Designing a minibinder against bleomycin resistance protein

How can a small helical protein cover exposed aromatic rings while also satisfying the charges around them? That is the problem at this site on the bleomycin resistance protein of Actinomycetes, where strands and loops mix tryptophan and phenylalanine with histidines, acidic groups and an arginine.

The target sequence is: MDEEAIPVLRVADAAAAVRWYARLGFAAQWEHRFEPGLPAFVEVARGRVRLFLSEHAGDARPDTLVYLRVTDVDAVAAEFGVRVGEVPWAREVELRDPDGNRLRVGTPSG

The 77-residue binder starts as: RSLEDMSIDELAVLLGQAIGDYGEAMKKKPSRKAGGIHMSSSNLLNYVLKGEYKDEAETMRQMRAHIRYLRRAVAAQ

Backbone model:
Amino acid sequence: MDEEAIPVLRVADAAAAVRWYARLGFAAQWEHRFEPGLPAFVEVARGRVRLFLSEHAGDARPDTLVYLRVTDVDAVAAEFGVRVGEVPWAREVELRDPDGNRLRVGTPSG
Amino acid sequence: RSLEDMSIDELAVLLGQAIGDYGEAMKKKPSRKAGGIHMSSSNLLNYVLKGEYKDEAETMRQMRAHIRYLRRAVAAQ
């Protein structure tokens, strides 16, 4: 069994969040509501990276930061129309999802 | 007795029982979705037990829905 960590991010509208994360290459794996009209809970995945997107008030706080290490940060920068910043060990962008969660996305240098 | 007639404390007891029964049932048919559902209900229970909710009626409505869903899922096995 491969170990993993799955961040839980607070979102106001899971469907809108799924569409936003699709631009980062995440695909919805499943969606659940305990009854119609109640908060949704969704798992999205990009390869082996998974996130939970939750409308539930108690699951996560807003403004969570996640660092995402990817092979091609330039593709991400192009999709979002942002510049790539450089540090000695990586090239990075920072994105905000519709709910203010922060995705810092980087490709290691060298 | 109807879930609609219960206090939040009574619902917390029933939610804890439903989570436990669901957890035992999912051992027989594990899935990522089932694990996520279990975690979501467990988080709601913790949220309730810590007293962090702001809207008691809405919180109780969610608790009842979780209990109903988890019980139905166990019964369907």

Every structure and outcome here is computed, and none comes from a binding experiment. The binder faces the target with its second and third helices. Each candidate carries mutations made in the current lead, initially the starting design, and is compared with it.

1. What does Ile37Asn do? Ile37, on the binder's second helix, rests against target His32 and Phe34. The mutation is predicted to impair binding severely, and no reliable pose emerges. A polar amide is probably a poor substitute for hydrocarbon against these rings.

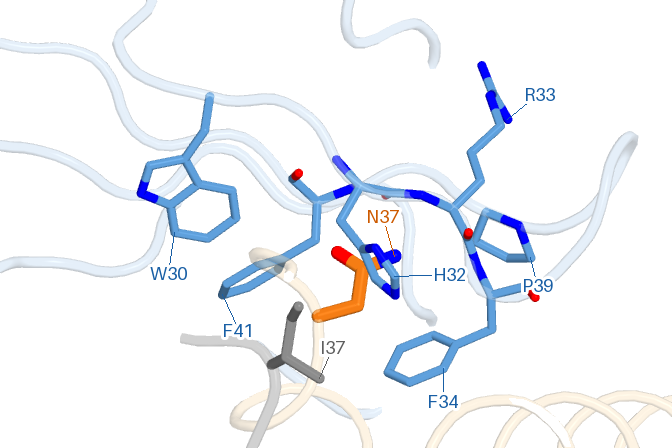
Ile37Asn overlaid on the starting pose, with the old side chain gray, the new one orange and target residues, including His32 and Phe34, blue. Each close-up shows one of several predicted models, with close polar atoms joined by dashes; some don't hold up in repeat predictions, and the text doesn't count them.

2. How does Gly36Tyr + Ser40Thr fare? On the second helix, Gly36 grazes target Trp30 and Phe41, while Ser40 meets target Phe34. The pair is predicted to improve binding and becomes the current lead. Tyr36 covers target Trp30, Phe41 and Phe52, and Thr40 touches target His56 and hydrogen-bonds to Asp59. Either the aromatic coverage or the polar contact could be responsible.

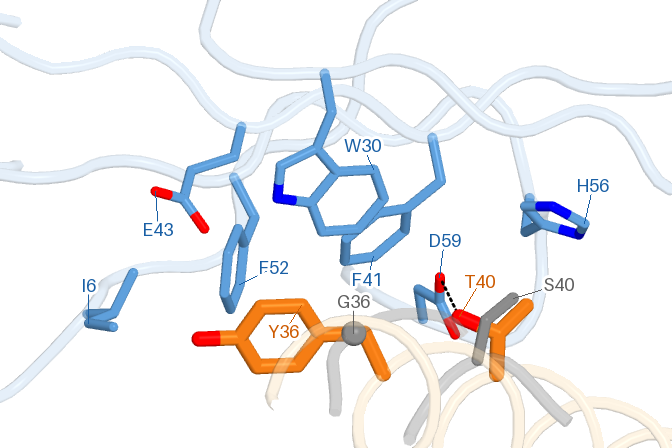
Gly36Tyr + Ser40Thr among target Trp30, Phe41, Phe52, His56 and Asp59.

3. What about Arg32His + Tyr36Met + Tyr69Leu? Arg32 forms a salt bridge with target Glu4, Tyr36 covers the aromatic patch, and Tyr69, on the third helix, lies against target His32 and Phe34. This set is predicted to be very harmful. None of the replacements holds a steady contact, suggesting that several supports go at once.

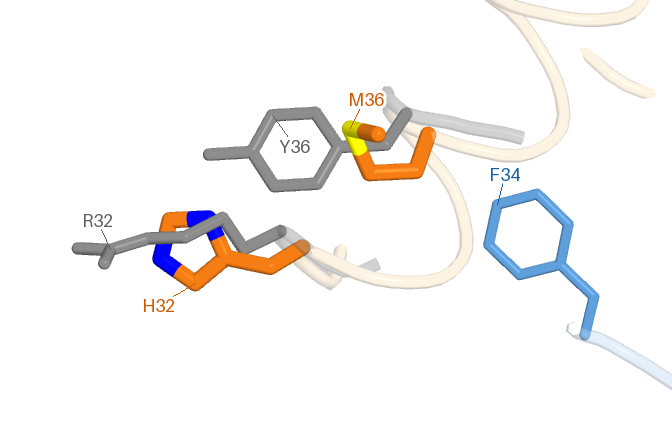
Arg32His and Tyr36Met with target Phe34, the earlier binder overlaid on the new pose.

4. Does His66Tyr make a difference? His66, on the third helix, touches target Phe34. The swap is predicted to be helpful and joins the current lead. Tyr66 meets the same ring, while Tyr36 gains contact with target Val8 and a hydrogen bond to Asp59. The benefit may lie in how this particular interface settles.

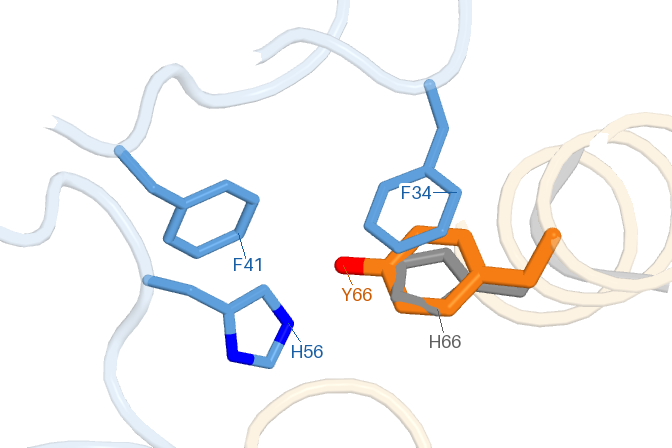
His66Tyr beside target Phe34, Phe41 and His56.

5. What follows from Arg32Gln + Arg61His + Tyr69Thr? Arg32 pairs with target Glu4, Arg61 skims the target loop around Leu38, and Tyr69 covers target His32 and Phe34. Predicted binding is greatly impaired. The binder adopts a different pose, with Gln32 and His61 disengaged and Thr69 against target Glu35 and Leu38. Losing both the salt bridge and the ring may let it slip.

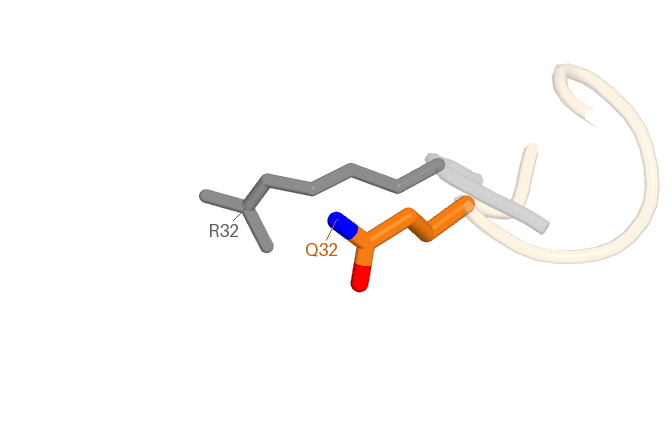
Arg32Gln, with the earlier binder overlaid on the new pose and no target residue near enough to draw.

6. How about Lys33Ile + Tyr66Leu? Lys33 lies on target Trp30, and Tyr66 on target Phe34. Together the mutations are predicted to be strongly harmful. Both replacements keep those partners, but Arg32 loses its salt bridge to target Glu4, so the damage may be indirect.

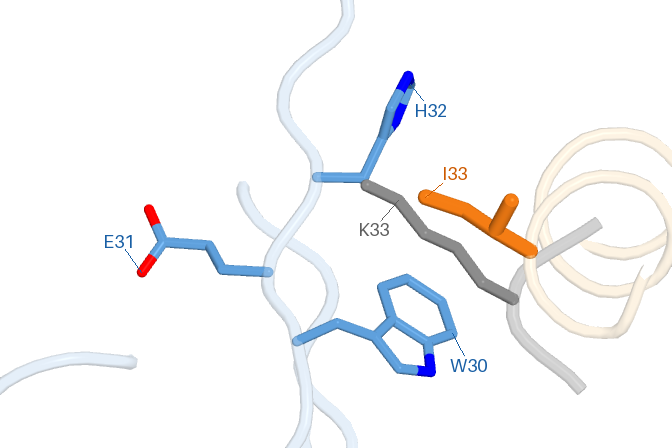
Lys33Ile near target Trp30, Glu31 and His32.

7. What does Lys33Leu do alone? It replaces the long, charged side chain resting on target Trp30. The change is predicted to impair binding sharply. Leu33 touches target Trp30 and His32, while neighboring Arg32 leaves target Glu43 and Arg50. Lysine's flexibility or charge may suit this acidic neighborhood, though the contacts do not settle the cause.

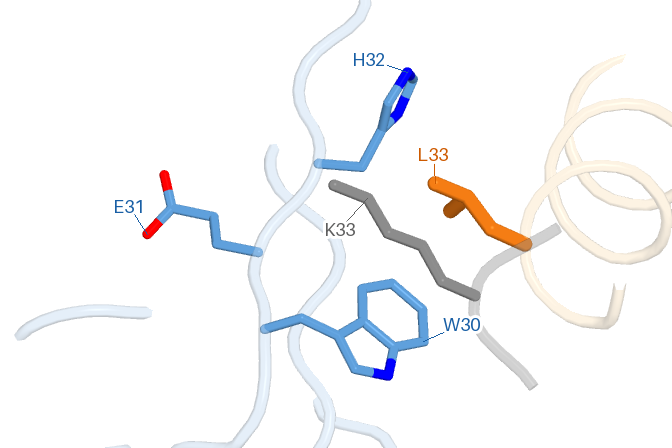
Lys33Leu with target Trp30, Glu31 and His32.

8. Where does Lys33Trp + Tyr69Gln take the design? Lys33 contacts target Trp30, and Tyr69 target His32 and Phe34. The pair is predicted to be very harmful, leaving the binder's placement uncertain. Added bulk at one position and a missing ring at the other are both plausible causes.

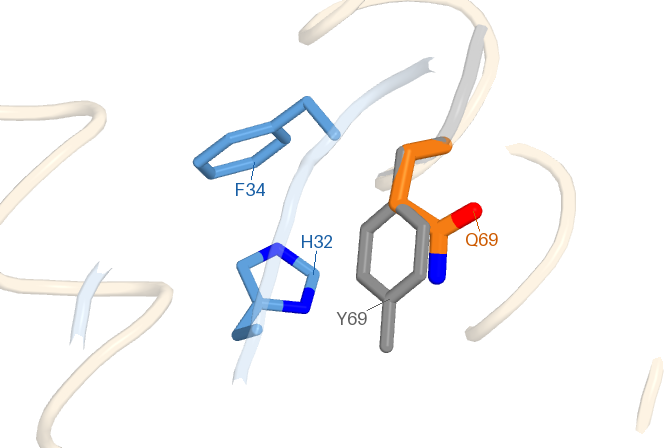
Tyr69Gln overlaid on the earlier pose, beside target His32 and Phe34.

9. What happens with Gln62Met + Arg72Asn? On the third helix, Gln62 hydrogen-bonds to target His56, and Arg72 only brushes target Phe34. The pair is predicted to be harmless but brings no clear gain, so it is not kept. Met62 settles against target Leu38 and Pro39, and Asn72 has no lasting partner. Nonpolar contact may offset the lost hydrogen bond.

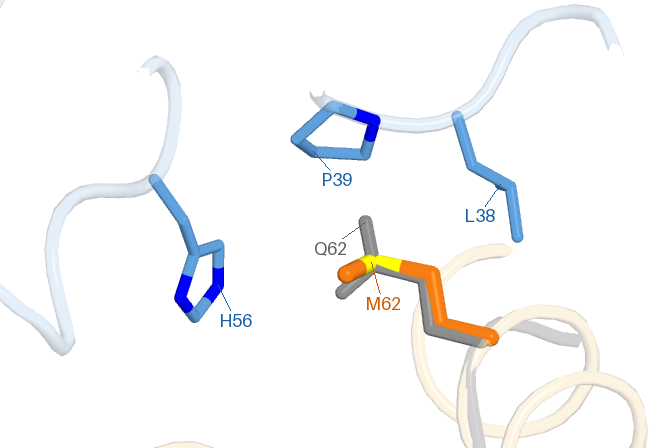
Gln62Met near target Leu38, Pro39 and His56.

10. How does Tyr36Gln + Ala65Arg + Tyr66Leu compare? Tyr36 covers the aromatic patch, Ala65 touches target Glu35, and Tyr66 meets target Phe34. The combination is predicted to impair binding heavily and yields no dependable pose. An amide on the nonpolar patch is one suspect among the three changes.

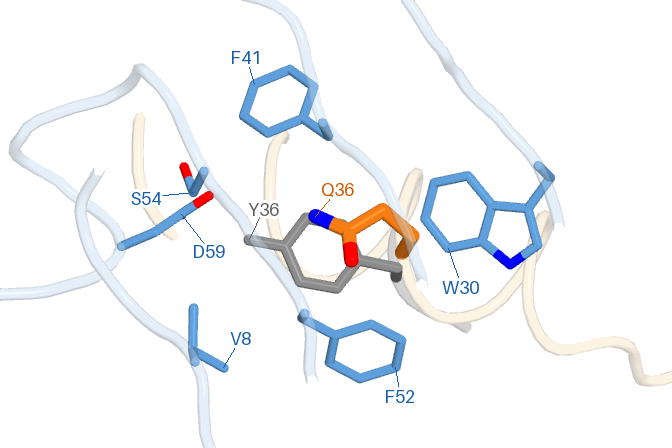
Tyr36Gln overlaid on the earlier pose, among target Val8, Trp30, Phe41 and Phe52.

11. What comes of Asn43Met + Gln62Tyr + Ala65Arg? Asn43 and Gln62 hydrogen-bond to target Asp59 and His56 respectively, and Ala65 sits against target Glu35. The predicted harm is large. Arg65 gains a salt bridge to that glutamate, but Met43 and Tyr62 disengage, and Tyr36 and Thr40 also lose their bonds to target Asp59. The new charge pair apparently cannot replace that network.

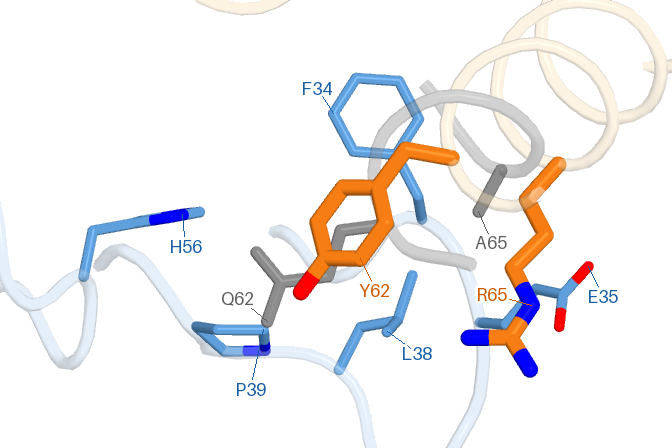
Gln62Tyr and Ala65Arg with target Glu35, Leu38, Pro39 and His56.

12. And Lys33Leu + Glu58Lys + Tyr69Arg? Lys33 and Tyr69 lie on the target's rings, while Glu58 hardly reaches target Leu38. This candidate is predicted to impair binding severely, with no trustworthy pose. Lys33Leu was already damaging alone, so little can be inferred about its companions.

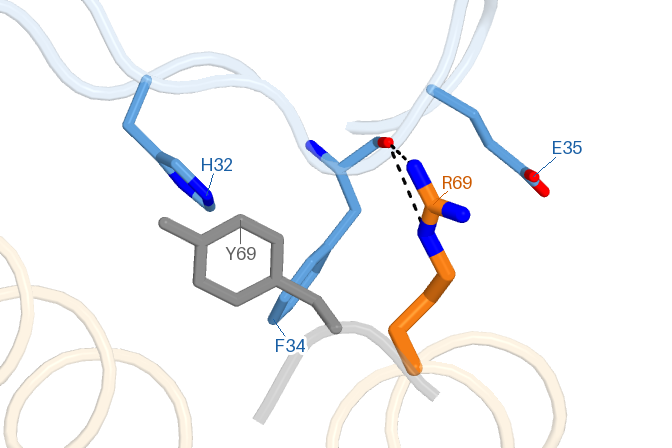
Tyr69Arg near target His32, Phe34 and Glu35.

13. What is the effect of Arg32Val + Lys33Arg? Arg32 reaches target Glu4, Glu43 and Arg50, and Lys33 touches target Trp30. The mutations are predicted to be highly harmful. Arg33 keeps the tryptophan contact and hydrogen-bonds to the backbone of target Glu31, but Val32 finds no steady partner. The lost salt bridge is a likely contributor.

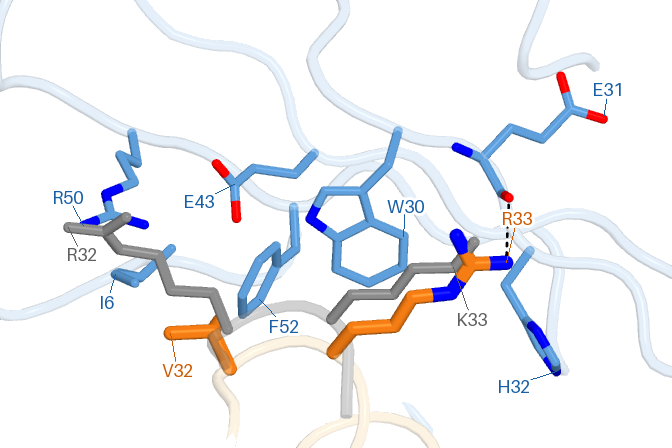
Arg32Val + Lys33Arg among target Trp30, Glu31, Glu43 and Arg50.

14. How does the interface respond to Tyr36Val + Ile37Gln? Between them, the original residues cover target Trp30, His32, Phe34, Phe41 and Phe52. Binding is predicted to be badly impaired, and the complex cannot be modelled with confidence. Gln37 echoes the earlier amide at that position, although branched valine, which helices tend to disfavor, may also contribute.

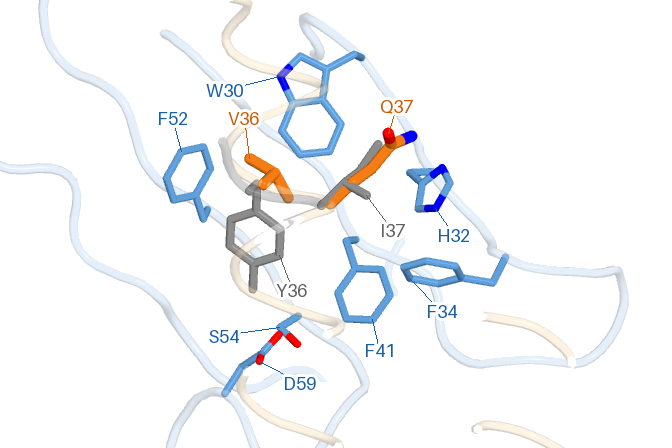
Tyr36Val + Ile37Gln overlaid on the earlier pose, with target Trp30, His32, Phe34, Phe41 and Phe52.

15. What about Asn43Gln + Tyr47Gln? Further along the second helix, Asn43 bonds to target Asp59, and Tyr47 lies against target His56 and Gly58. The pair is predicted to impair binding. Neither glutamine engages steadily, and Tyr36 also loses its bond to target Asp59. Amide reach may matter, but the missing ring confounds that reading.

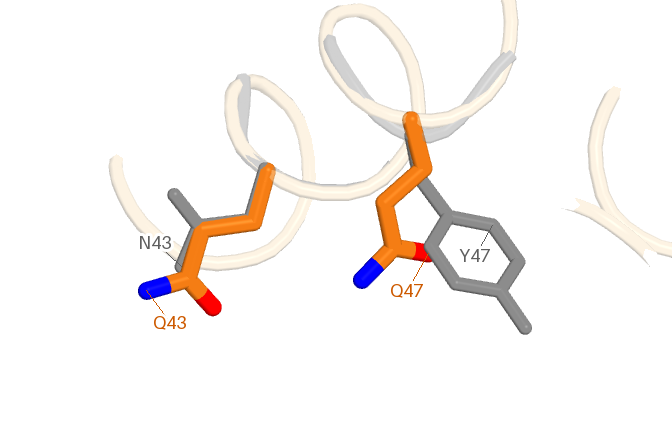
Asn43Gln + Tyr47Gln, with the earlier binder overlaid on the new pose and no target residue within drawing range.

16. What does Thr40Ser + Tyr66Asn change? Both original residues touch target Phe34, and Thr40 also meets target Phe41 and bonds to Asp59. The result is predicted to be harmful. Ser40 hydrogen-bonds to target His56 and Asp59, and Asn66 still reaches target Phe34. The smaller side chains probably bury less nonpolar surface.

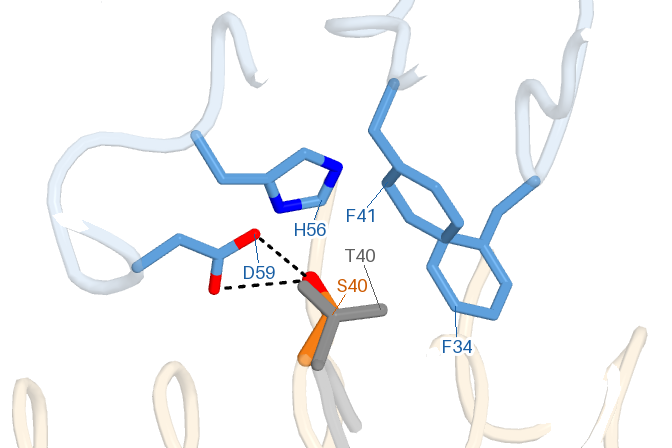
Thr40Ser among target Phe34, Phe41, His56 and Asp59.

17. How does Tyr47Leu fare by itself? Tyr47 leans on the target loop at His56 and Gly58. The mutation is predicted to impair binding greatly. Leu47 keeps only the glycine contact, and Gln62 loses its bond to target His56. In this version of the binder, the ring may help hold that loop.

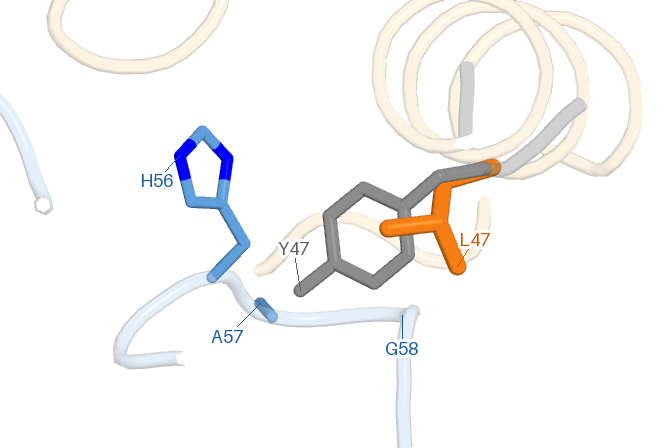
Tyr47Leu beside target His56, Ala57 and Gly58.

18. What results from Lys33Arg + Glu58Ala + Arg68Met? Lys33 rests on target Trp30, Glu58 grazes target Leu38, and Arg68 forms a salt bridge with target Glu35. The trio is predicted to be very harmful. Arg33 stays on the tryptophan, while Ala58 and Met68 make no stable contact. The broken charge pair may matter, though it is not tested alone.

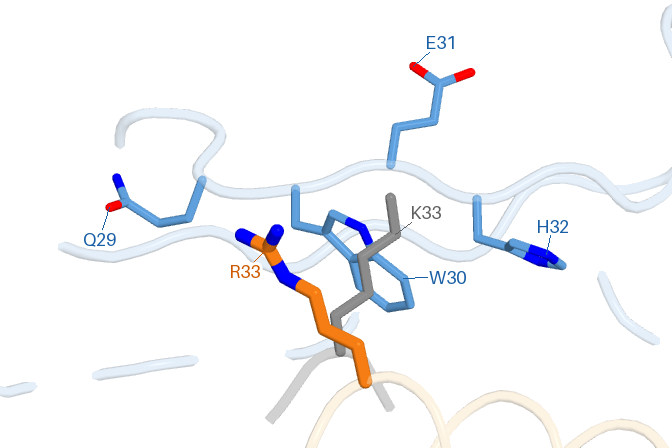
Lys33Arg near target Gln29, Trp30, Glu31 and His32.

19. What happens with Tyr36Ala + Tyr47Leu + Tyr66His? These tyrosines touch the target's aromatic patch, its His56 loop and its Phe34, respectively. The combination is predicted to improve binding and becomes the current lead. Ala36 still meets target Trp30, Phe41 and Phe52, Leu47 touches target Ala57, and His66 keeps target Phe34. Lys33, Met39 and Thr40 gain contacts too. Since Tyr47Leu alone was damaging and tyrosine earlier outdid histidine at 66, the effects appear to depend on each other. Perhaps alanine lets the helix sit closer, changing what fits elsewhere.

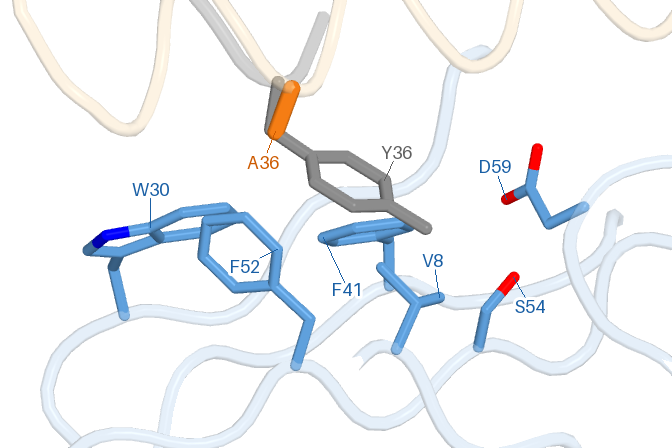
Tyr36Ala among target Val8, Trp30, Phe41 and Phe52.

This last candidate is the best overall, with a confidently modelled interface and predicted binding far better than the start's. Its net mutations are Gly36Ala + Ser40Thr + Tyr47Leu.

Its sequence is: RSLEDMSIDELAVLLGQAIGDYGEAMKKKPSRKAGAIHMTSSNLLNLVLKGEYKDEAETMRQMRAHIRYLRRAVAAQ

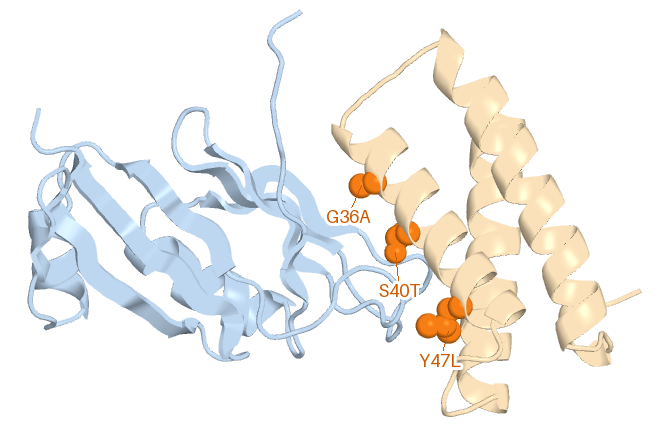
The final complex, with the target pale blue, the binder pale orange and side chains that differ from the start as orange spheres.

So what does this target want? At the center, the predictions favor close nonpolar contact with its rings. Binder Ala36 is enough to meet target Trp30, Phe41 and Phe52, with Met39 alongside. Binder Ile37 and Tyr69 cover target His32 and Phe34, and a ring at binder position 66 also meets that phenylalanine.

Around this core, they favor long basic side chains: Arg32 for target Glu4 and Glu43, Lys33 along target Trp30, and Arg68 for target Glu35. Short polar Thr40 and Asn43 supply hydrogen bonds to target Asp59, while binder positions 62 and 72 appear more forgiving.

The clearest predicted mutations to avoid are asparagine at 37 and leucine at 33. Replacing Arg32, Asn43, Arg68 or Tyr69 is also disfavored, although only combinations test those positions. Binder positions 36, 47 and 66 are best chosen together, because the predictions favor Leu47 alongside Ala36 and His66, and disfavor it when both are tyrosine.